# A nanobody interface with an AlpA-family regulator

The target is an AlpA-family transcriptional regulator from Rhodobacterales, possibly a single domain of the full protein.

Target sequence: MARQKEKLAVTEREAAAMLSLPCGEFARLVSTGALPRPVTIGRKHKRWTVEALRAVLTGALIEEDEFEP

The binder is a 124-residue nanobody (VHH), numbered sequentially along the chain and not by an antibody scheme.

Starting design: QVQLVESGGGLVQPGGSLRLSCAASGFTPRIGAYAWFRQAPGKEREGVSWLLINRRLITYVDSVKDRFTISRHNANNTVYLQMNMLKPEDTAIYYCAALTVDDTEETFIPYMYWGQGTQVTVSS

Here is the predicted structure of the unmutated complex.
């Protein structure tokens, strides 16, 4: 049956997978502020909302990037 | 319905360079990220480089840092992987990937599209 479509919040491993990043890289990028911080459930369990992860992928387009000559 | 087409692979000597291209076409869902993956014979596919478009965020697996550079031309929806100082261990099929999100979906369901791959062989 369907998996992620019904979750409101996910674990660190699940969040990294949704962005196709290795878990270690996801964690590092969170720690530097490049990716959203987790919410804490029950003072112990860190979760990322699906909405926050969606925002990482669906934000406004950036200015043109190109390979420098 | 996104289609990804890789090009630029080939045979190169150790220390050499190659530039891979990935042309994206057929957009219906929004592309939120591009990535390059590779798969060496007998090994699992591994991620190499990622570009999260709206965050201008680029990251690499440690083994290619300072040698590989991912970039994107917004105007033609083409992503590049510049590979310098190539080593025999870089030999693999390289796949372009695009992570999409359908903005019309009630539930966030990211979907990964894959190209068919391009062979890179580093051999003396």
């Amino acid at each position: 049956m369907a998996r992620q479509k019904e979750k409101l919040a996910v674990t660190e491993r699940e969040a990294a997978a949704m962005l196709s990043l290795p878990c270690g890289e996801f964690a590092r990028l969170v720690s530097t502020g490049a990716l959203p911080r987790p919410v804490t459930i029950g003072r112990k369990h860190k979760r990322w909302t699906v909405e926050a992860l969606r925002a990482v992928l669906t934000g406004a387009l950036i200015e043109e990037d190109e390979f420098e000559p | 319905q996104v289609q990804l087409v890789e090009s630029g692979g080939g045979l190169v000597q150790p220390g050499g360079s190659l530039r891979l291209s990935c042309a994206a076409s057929g957009f219906t869902p929004r592309i939120g990220a591009y990535a390059w993956f590779r798969q060496a014979p007998g090994k699992e596919r591994e991620g190499v480089s990622w570009l999260l478009i709206n965050r201008r965020l680029i990251t690499y697996v440690d083994s290619v840092k300072d040698r590989f550079t991912i970039s994107r031309h917004n105007a033609n929806n083409t992503v590049y992987l510049q590979m310098n100082m190539l080593k025999p261990e870089d030999t693999a099929i390289y796949y372009c990937a695009a992570l999409t999100v359908d903005d019309t979906e009630e539930t966030f369901i990211p979907y990964m599209y894959w190209g068919q791959g391009t062979q890179v062989t580093v051999s003396s």

The site on the target combines helices and loops. Its nonpolar residues include Met18, Leu19, Leu21, Leu29, Leu35, Val56 and Leu57, with polar and charged ones such as Ser20, Glu25, Arg28, Arg54 and Thr58 around them. All structures and outcomes here are computed predictions, with no experimental confirmation.

Each design is made from the current lead and compared with it, beginning with the starting sequence. Mutations always refer to the binder.

## The CDR loops across the site

R30Y+W50L, in CDR1 and CDR2, is predicted to bind worse than the starting design. In the lead, binder Arg30 packs against target Thr58 and hydrogen-bonds to its backbone. Binder Trp50 bonds to the backbone of target Ser20 and lies against Leu21 and Pro22. The mutant cannot be placed on the target with confidence. Leucine lacks tryptophan's broad ring and its hydrogen-bond donor, a plausible cost, but this pair does not separate the two effects.

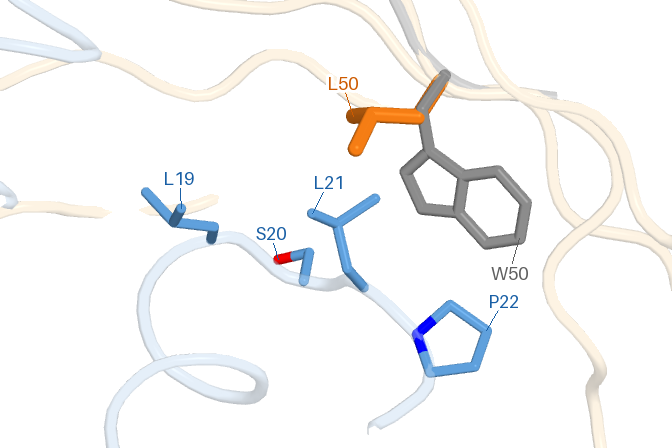
W50L, overlaid on the earlier pose, with the old side chain in gray, the new one in orange and target Leu19, Ser20, Leu21 and Pro22 in blue. Dashes in these pictures mark polar contacts in a single prediction; some don't hold up in repeat predictions, and the text doesn't count them.

P110A, in CDR3, is expected to reduce affinity. Binder Pro110 rests on target Met18, and with alanine there the model finds no reliable binding arrangement. The smaller side chain may offer the methionine too little nonpolar surface, and removing the proline ring could also loosen the loop.

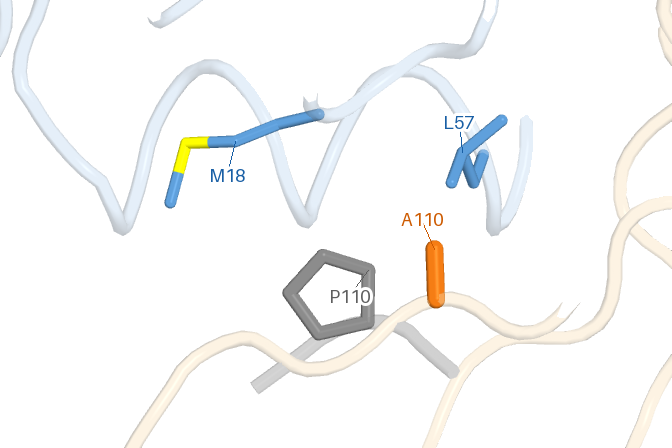
P110A beside target Met18 and Leu57.

G32A+D103Y is inferior by the score. Binder Gly32 in CDR1 only grazes target Leu57, and binder Asp103 in CDR3 makes similarly faint contact with target Arg54 and Thr58. With both enlarged, the position of the nanobody becomes uncertain. Crowding at the glycine or loss of a negative charge near the arginine could each be responsible.

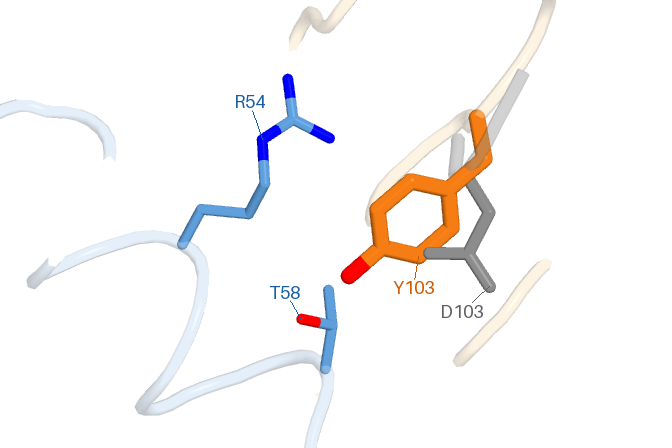
D103Y, overlaid on the earlier pose, with target Arg54 and Thr58.

With E106Y, in CDR3, the design is predicted to bind about as well as before. Glutamate and tyrosine both just brush target Arg54, so the ring finds little to pack against. Elsewhere, binder Thr59 gains packing on target Glu25, to no clear benefit. The starting design remains the lead.

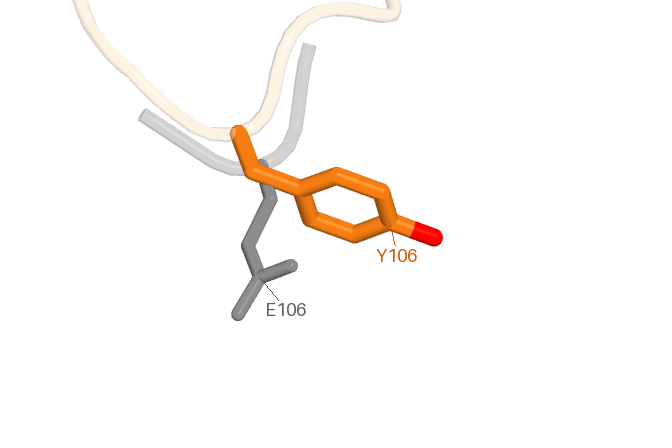
E106Y, with no target residue near enough to be drawn.

L99F, also in CDR3, is predicted to destabilize the complex. Binder Leu99 sits against target Leu19 and Leu57, whereas the phenylalanine version has no dependable pose. Both side chains are hydrophobic, which points to shape as the problem: a flat, rigid ring may not fit the space that leucine fills.

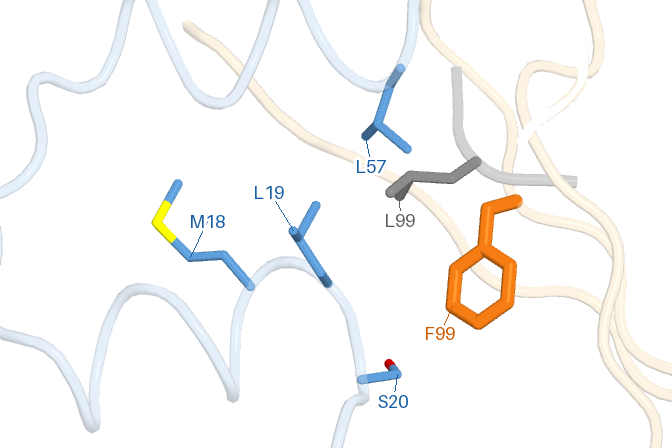
L99F among target Met18, Leu19, Ser20 and Leu57.

## The rim of the interface

The charge reversal R55E, in CDR2, is predicted to bind worse. Binder Arg55 donates a hydrogen bond to the backbone of target Ala34 and packs on target Val56. With glutamate, the model no longer settles on a binding mode. A negative charge probably suits this spot poorly, given the backbone carbonyl and the acidic tail of the target close by.

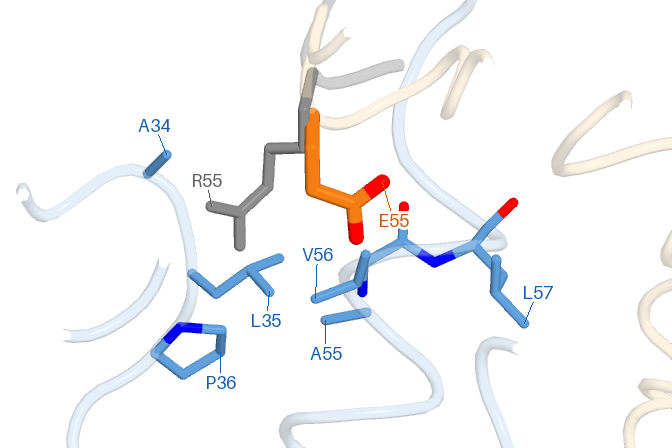
R55E, overlaid on the earlier pose, near target Ala34, Leu35, Pro36 and Val56.

G32V+E105Y, spanning CDR1 and CDR3, is expected to reduce affinity. Binder Gly32 lies at the edge of target Leu57, and binder Glu105 only just reaches target Arg54. The double mutant gives no trustworthy pose. This second setback involving Gly32 suggests there is little room for a side chain, although each time another mutation could be to blame.

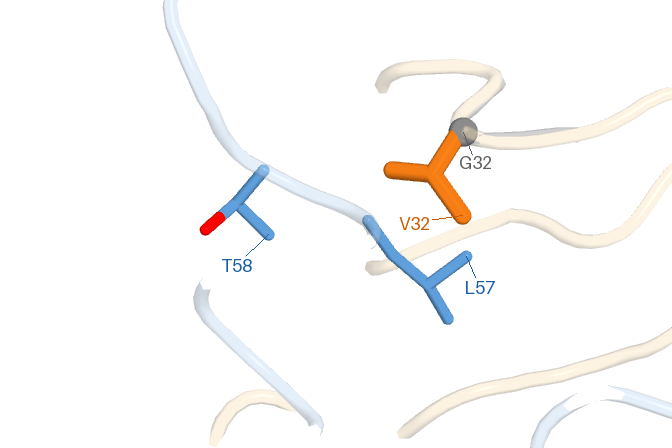
G32V, overlaid on the earlier pose, beside target Leu57 and Thr58.

I53Y, in CDR2, is inferior to the lead by the score. Binder Ile53 has no consistent contact with the target, yet tyrosine leaves the docking uncertain. The contacts do not explain this, though an effect on the shape of the loop is possible.

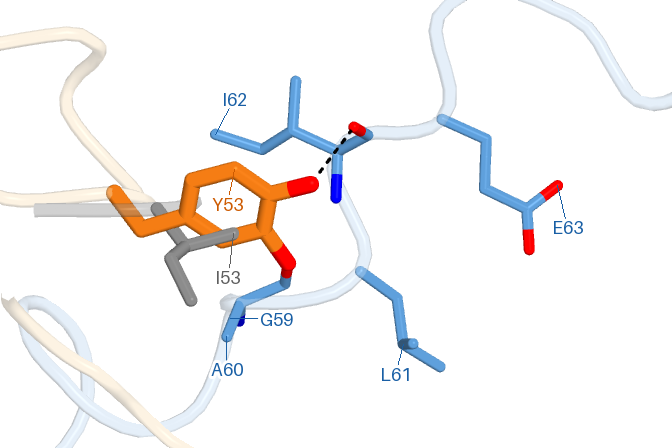
I53Y near the target stretch from Gly59 to Glu63.

R30P, in CDR1, is expected to leave affinity about unchanged. Proline gives up both the packing and the backbone hydrogen bond that binder Arg30 makes with target Thr58. Meanwhile binder Thr59 gains packing on target Glu25, and binder Asp62 no longer sits close to that like charge. Either the arginine contributes little or these changes offset its loss. This makes W50L the likelier liability in the earlier pair, though tyrosine at binder position 30 is untested alone. The lead stays the same.

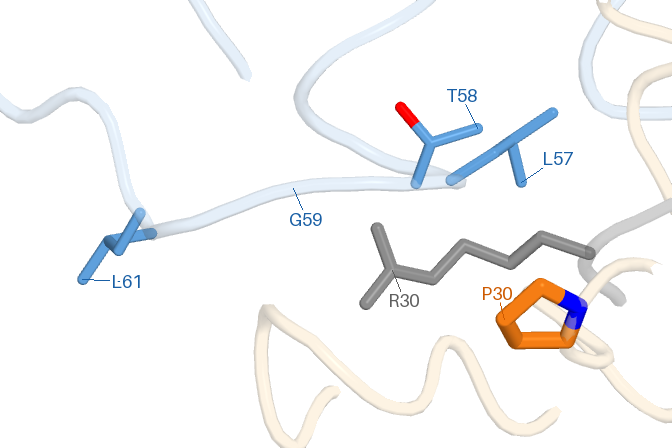
R30P with target Leu57, Thr58, Gly59 and Leu61.

N54A+P110I, in CDR2 and CDR3, is predicted to bind better and becomes the current lead. Binder Asn54 skims the target between Ala55 and Ile62, and alanine skims a shorter stretch. Binder Ile110 keeps the contact with target Met18 and adds target Leu57.

The pose also shifts. Binder Met112 now packs on target Ser20 and binder Thr59 on target Glu25, and the like-charge pairing of binder Asp62 with that glutamate disappears. Binder Phe108 loses its packing on target Leu53 and Leu57. A larger nonpolar residue at binder position 110 is an attractive explanation, consistent with the P110A result, but neither mutation can be credited alone.

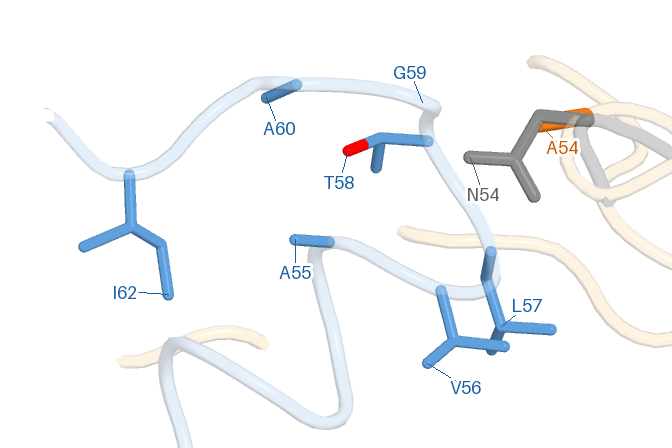
N54A alongside target Ala55 to Ala60 and Ile62.

E105P, in CDR3, is expected to enhance affinity and is carried forward. In this pose neither the glutamate nor the proline holds a lasting contact with the target. The one new contact is elsewhere, where binder Trp50 packs on target Ser20. Any benefit is presumably indirect, perhaps because proline restricts the backbone and steadies the loop.

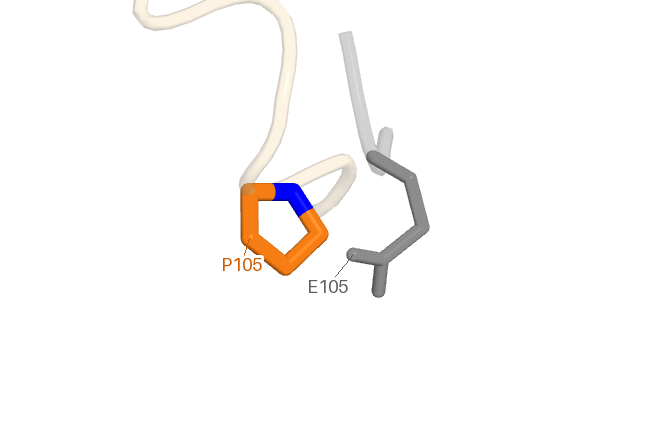
E105P, with no target residue within drawing range.

## CDR2 and the surface around target Val56

L52F, in CDR2, is predicted to stabilize the complex, making this design the current lead. Binder Leu52 packs only on target Val56, while phenylalanine reaches target Leu19, Leu21, Val56 and Leu57 together. The ring appears to fill a hydrophobic hollow that leucine leaves partly empty. Binder Thr59 also gains packing on target Leu29, and binder Leu99 on target Ser20.

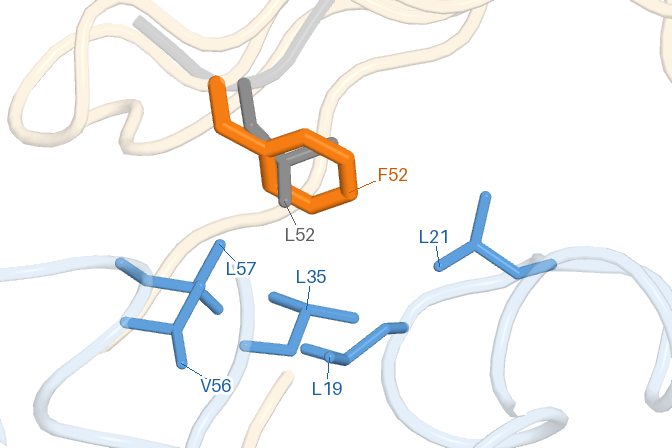
L52F among target Leu19, Leu21, Leu35, Val56 and Leu57.

By the score, R55K is level with the lead, and it is not kept. Lysine preserves the packing of binder Arg55 on target Val56 but loses the hydrogen bond to the backbone of target Ala34. The contact between binder Leu99 and target Ser20 also drops out. The hydrogen bond therefore seems dispensable, at least while the side chain remains long and positive.

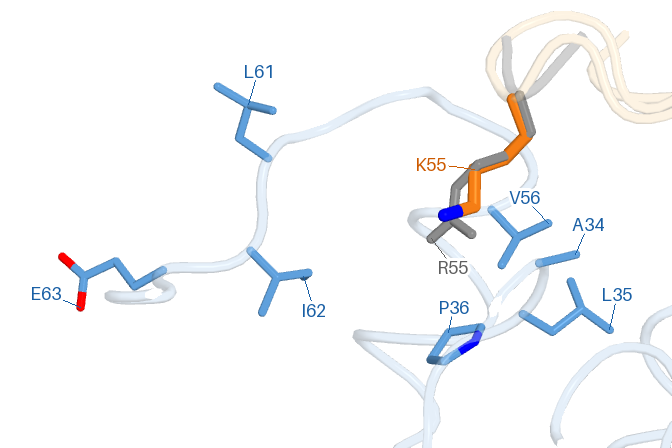
R55K with target Ala34, Val56 and Glu63 among its neighbours.

R55V is predicted to bind worse. Like lysine, valine packs on target Val56 without bonding to target Ala34, and here binder Phe108 also loses contact with target Glu51. Since lysine does without the same bond, its loss is an unlikely explanation. Taken together, the arginine, lysine, glutamate and valine results suggest a preference for a long, positive side chain, possibly because acidic target residues such as Glu63 lie nearby.

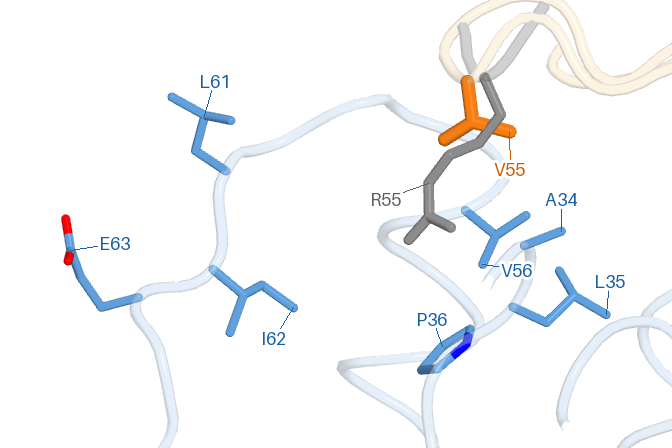
R55V near target Ala34, Pro36, Val56 and Glu63.

## CDR3 and the centre of the site

E106L, in CDR3, makes no clear difference to predicted affinity and is not adopted. Neither side chain engages the target consistently, and the loss of packing between binder Phe108 and target Glu51 carries no evident cost. Acidic, aromatic and aliphatic residues all fare similarly at binder position 106, as expected for a position that contributes little to the interface.

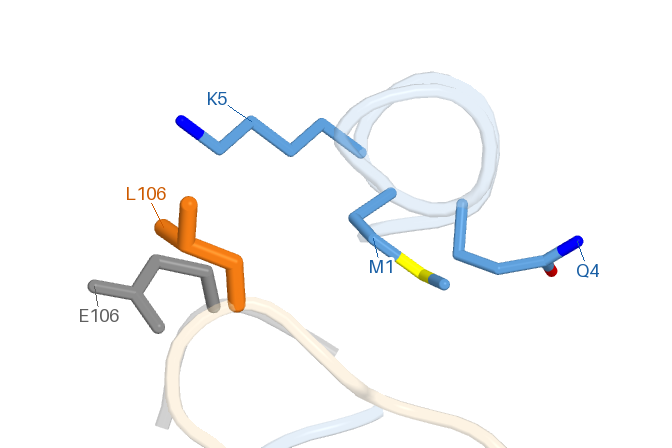
E106L with target Met1, Gln4 and Lys5.

L99Y is predicted to destabilize the complex severely. Tyrosine touches the same target residues as binder Leu99, namely Leu19, Ser20 and Leu57, but its neighbours suffer. Binder Phe37, in the framework, loses its packing on target Ser20, and binder Trp50 loses a hydrogen bond to that serine. As with L99F, the ring is probably too bulky. An unchanged set of partners does not guarantee an equally good fit.

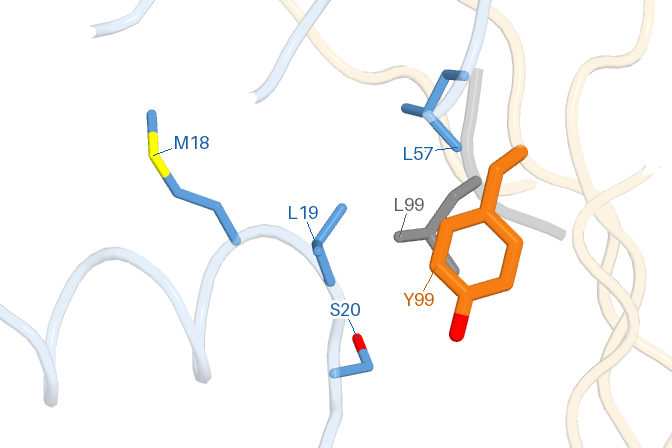
L99Y among target Met18, Leu19, Ser20 and Leu57.

G32L+L99I, in CDR1 and CDR3, is expected to reduce affinity sharply. In the lead, binder Gly32 and Leu99 both border target Leu57, the glycine only faintly, and the leucine also packs on target Leu19 and Ser20. No credible pose emerges for the mutant. Added bulk at the glycine could crowd this region, and isoleucine branches closer to the backbone than leucine does, but their effects cannot be told apart.

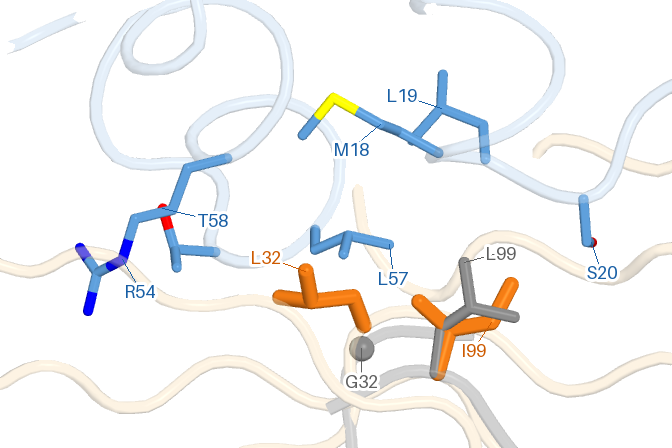
G32L+L99I, overlaid on the earlier pose, with target Met18, Leu19, Ser20, Arg54, Leu57 and Thr58.

F52N, in CDR2, is predicted to bind far worse. Binder Phe52 spans target Leu19, Leu21, Val56 and Leu57, and with asparagine the model cannot position the nanobody reliably. A small polar amide would leave much of that surface uncovered and find few hydrogen-bond partners there.

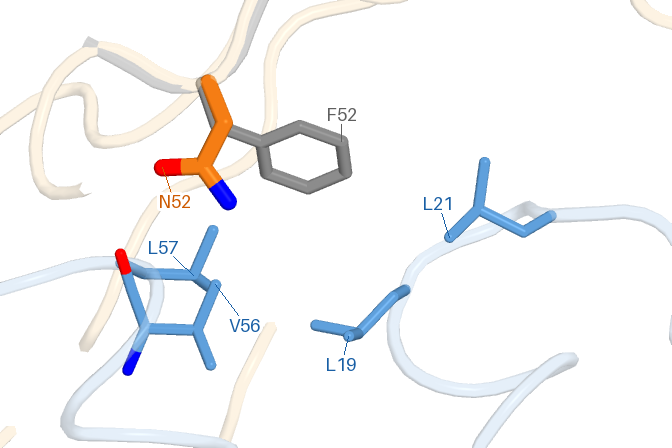
F52N, overlaid on the earlier pose, facing target Leu19, Leu21, Val56 and Leu57.

F52I is inferior by the score. Isoleucine packs only on target Val56, as the original leucine did, giving up the ring's contacts with target Leu19, Leu21 and Leu57. Binder Leu99 also loses its packing on target Ser20. Hydrophobic character alone seems insufficient here without the reach of phenylalanine.

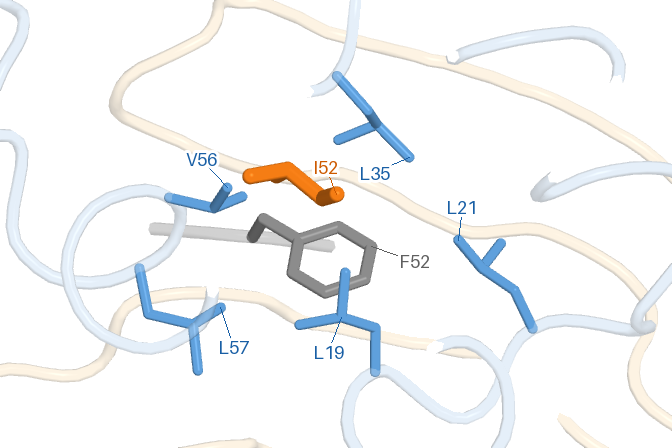
F52I among target Leu19, Leu21, Leu35, Val56 and Leu57.

## The complete interface

The best design overall carries L52F+N54A+E105P+P110I. It is predicted to bind far better than the starting design, and its modelled interface is moderately confident.

Final design: QVQLVESGGGLVQPGGSLRLSCAASGFTPRIGAYAWFRQAPGKEREGVSWLFIARRLITYVDSVKDRFTISRHNANNTVYLQMNMLKPEDTAIYYCAALTVDDTPETFIIYMYWGQGTQVTVSS

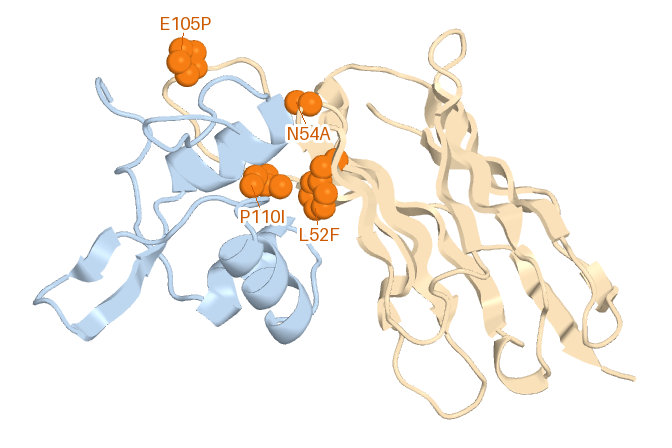
The whole final complex, with the target in pale blue, the binder in pale orange and the side chains that differ from the start as orange spheres.

## What the target wants from a binder

The predictions favor close-fitting nonpolar side chains over target Met18, Leu19, Leu21, Val56 and Leu57. Binder position 52 does best with phenylalanine, whose ring spans much of this surface, while position 99 prefers leucine to an aromatic ring. Isoleucine at binder position 110 bridges target Met18 and Leu57, though its predicted benefit is seen only together with Ala54 on the binder.

Around this core, binder Trp50 hydrogen-bonds to target Ser20, and binder position 55 favors arginine or lysine. Proline at binder position 105 appears to help without touching the target. Position 106 tolerates varied chemistry, and position 30 accepts proline.

Other modelled contacts are not tested by mutation. Binder Leu57 packs on target Leu29, Ala34 and Leu35, and binder Val101 and Phe108 cover the helix around target Arg54. Binder Asp102 and Asp62 form salt bridges with target Arg54 and Arg28, respectively, although binder Lys65 puts a like charge near the latter.

On the binder, the predictions argue against aromatic rings at position 99, smaller or polar residues at 52, glutamate or valine at 55, alanine at 110 and tyrosine at 53. They also favor keeping Gly32 and Trp50, with the caveat that both are only ever changed alongside another mutation.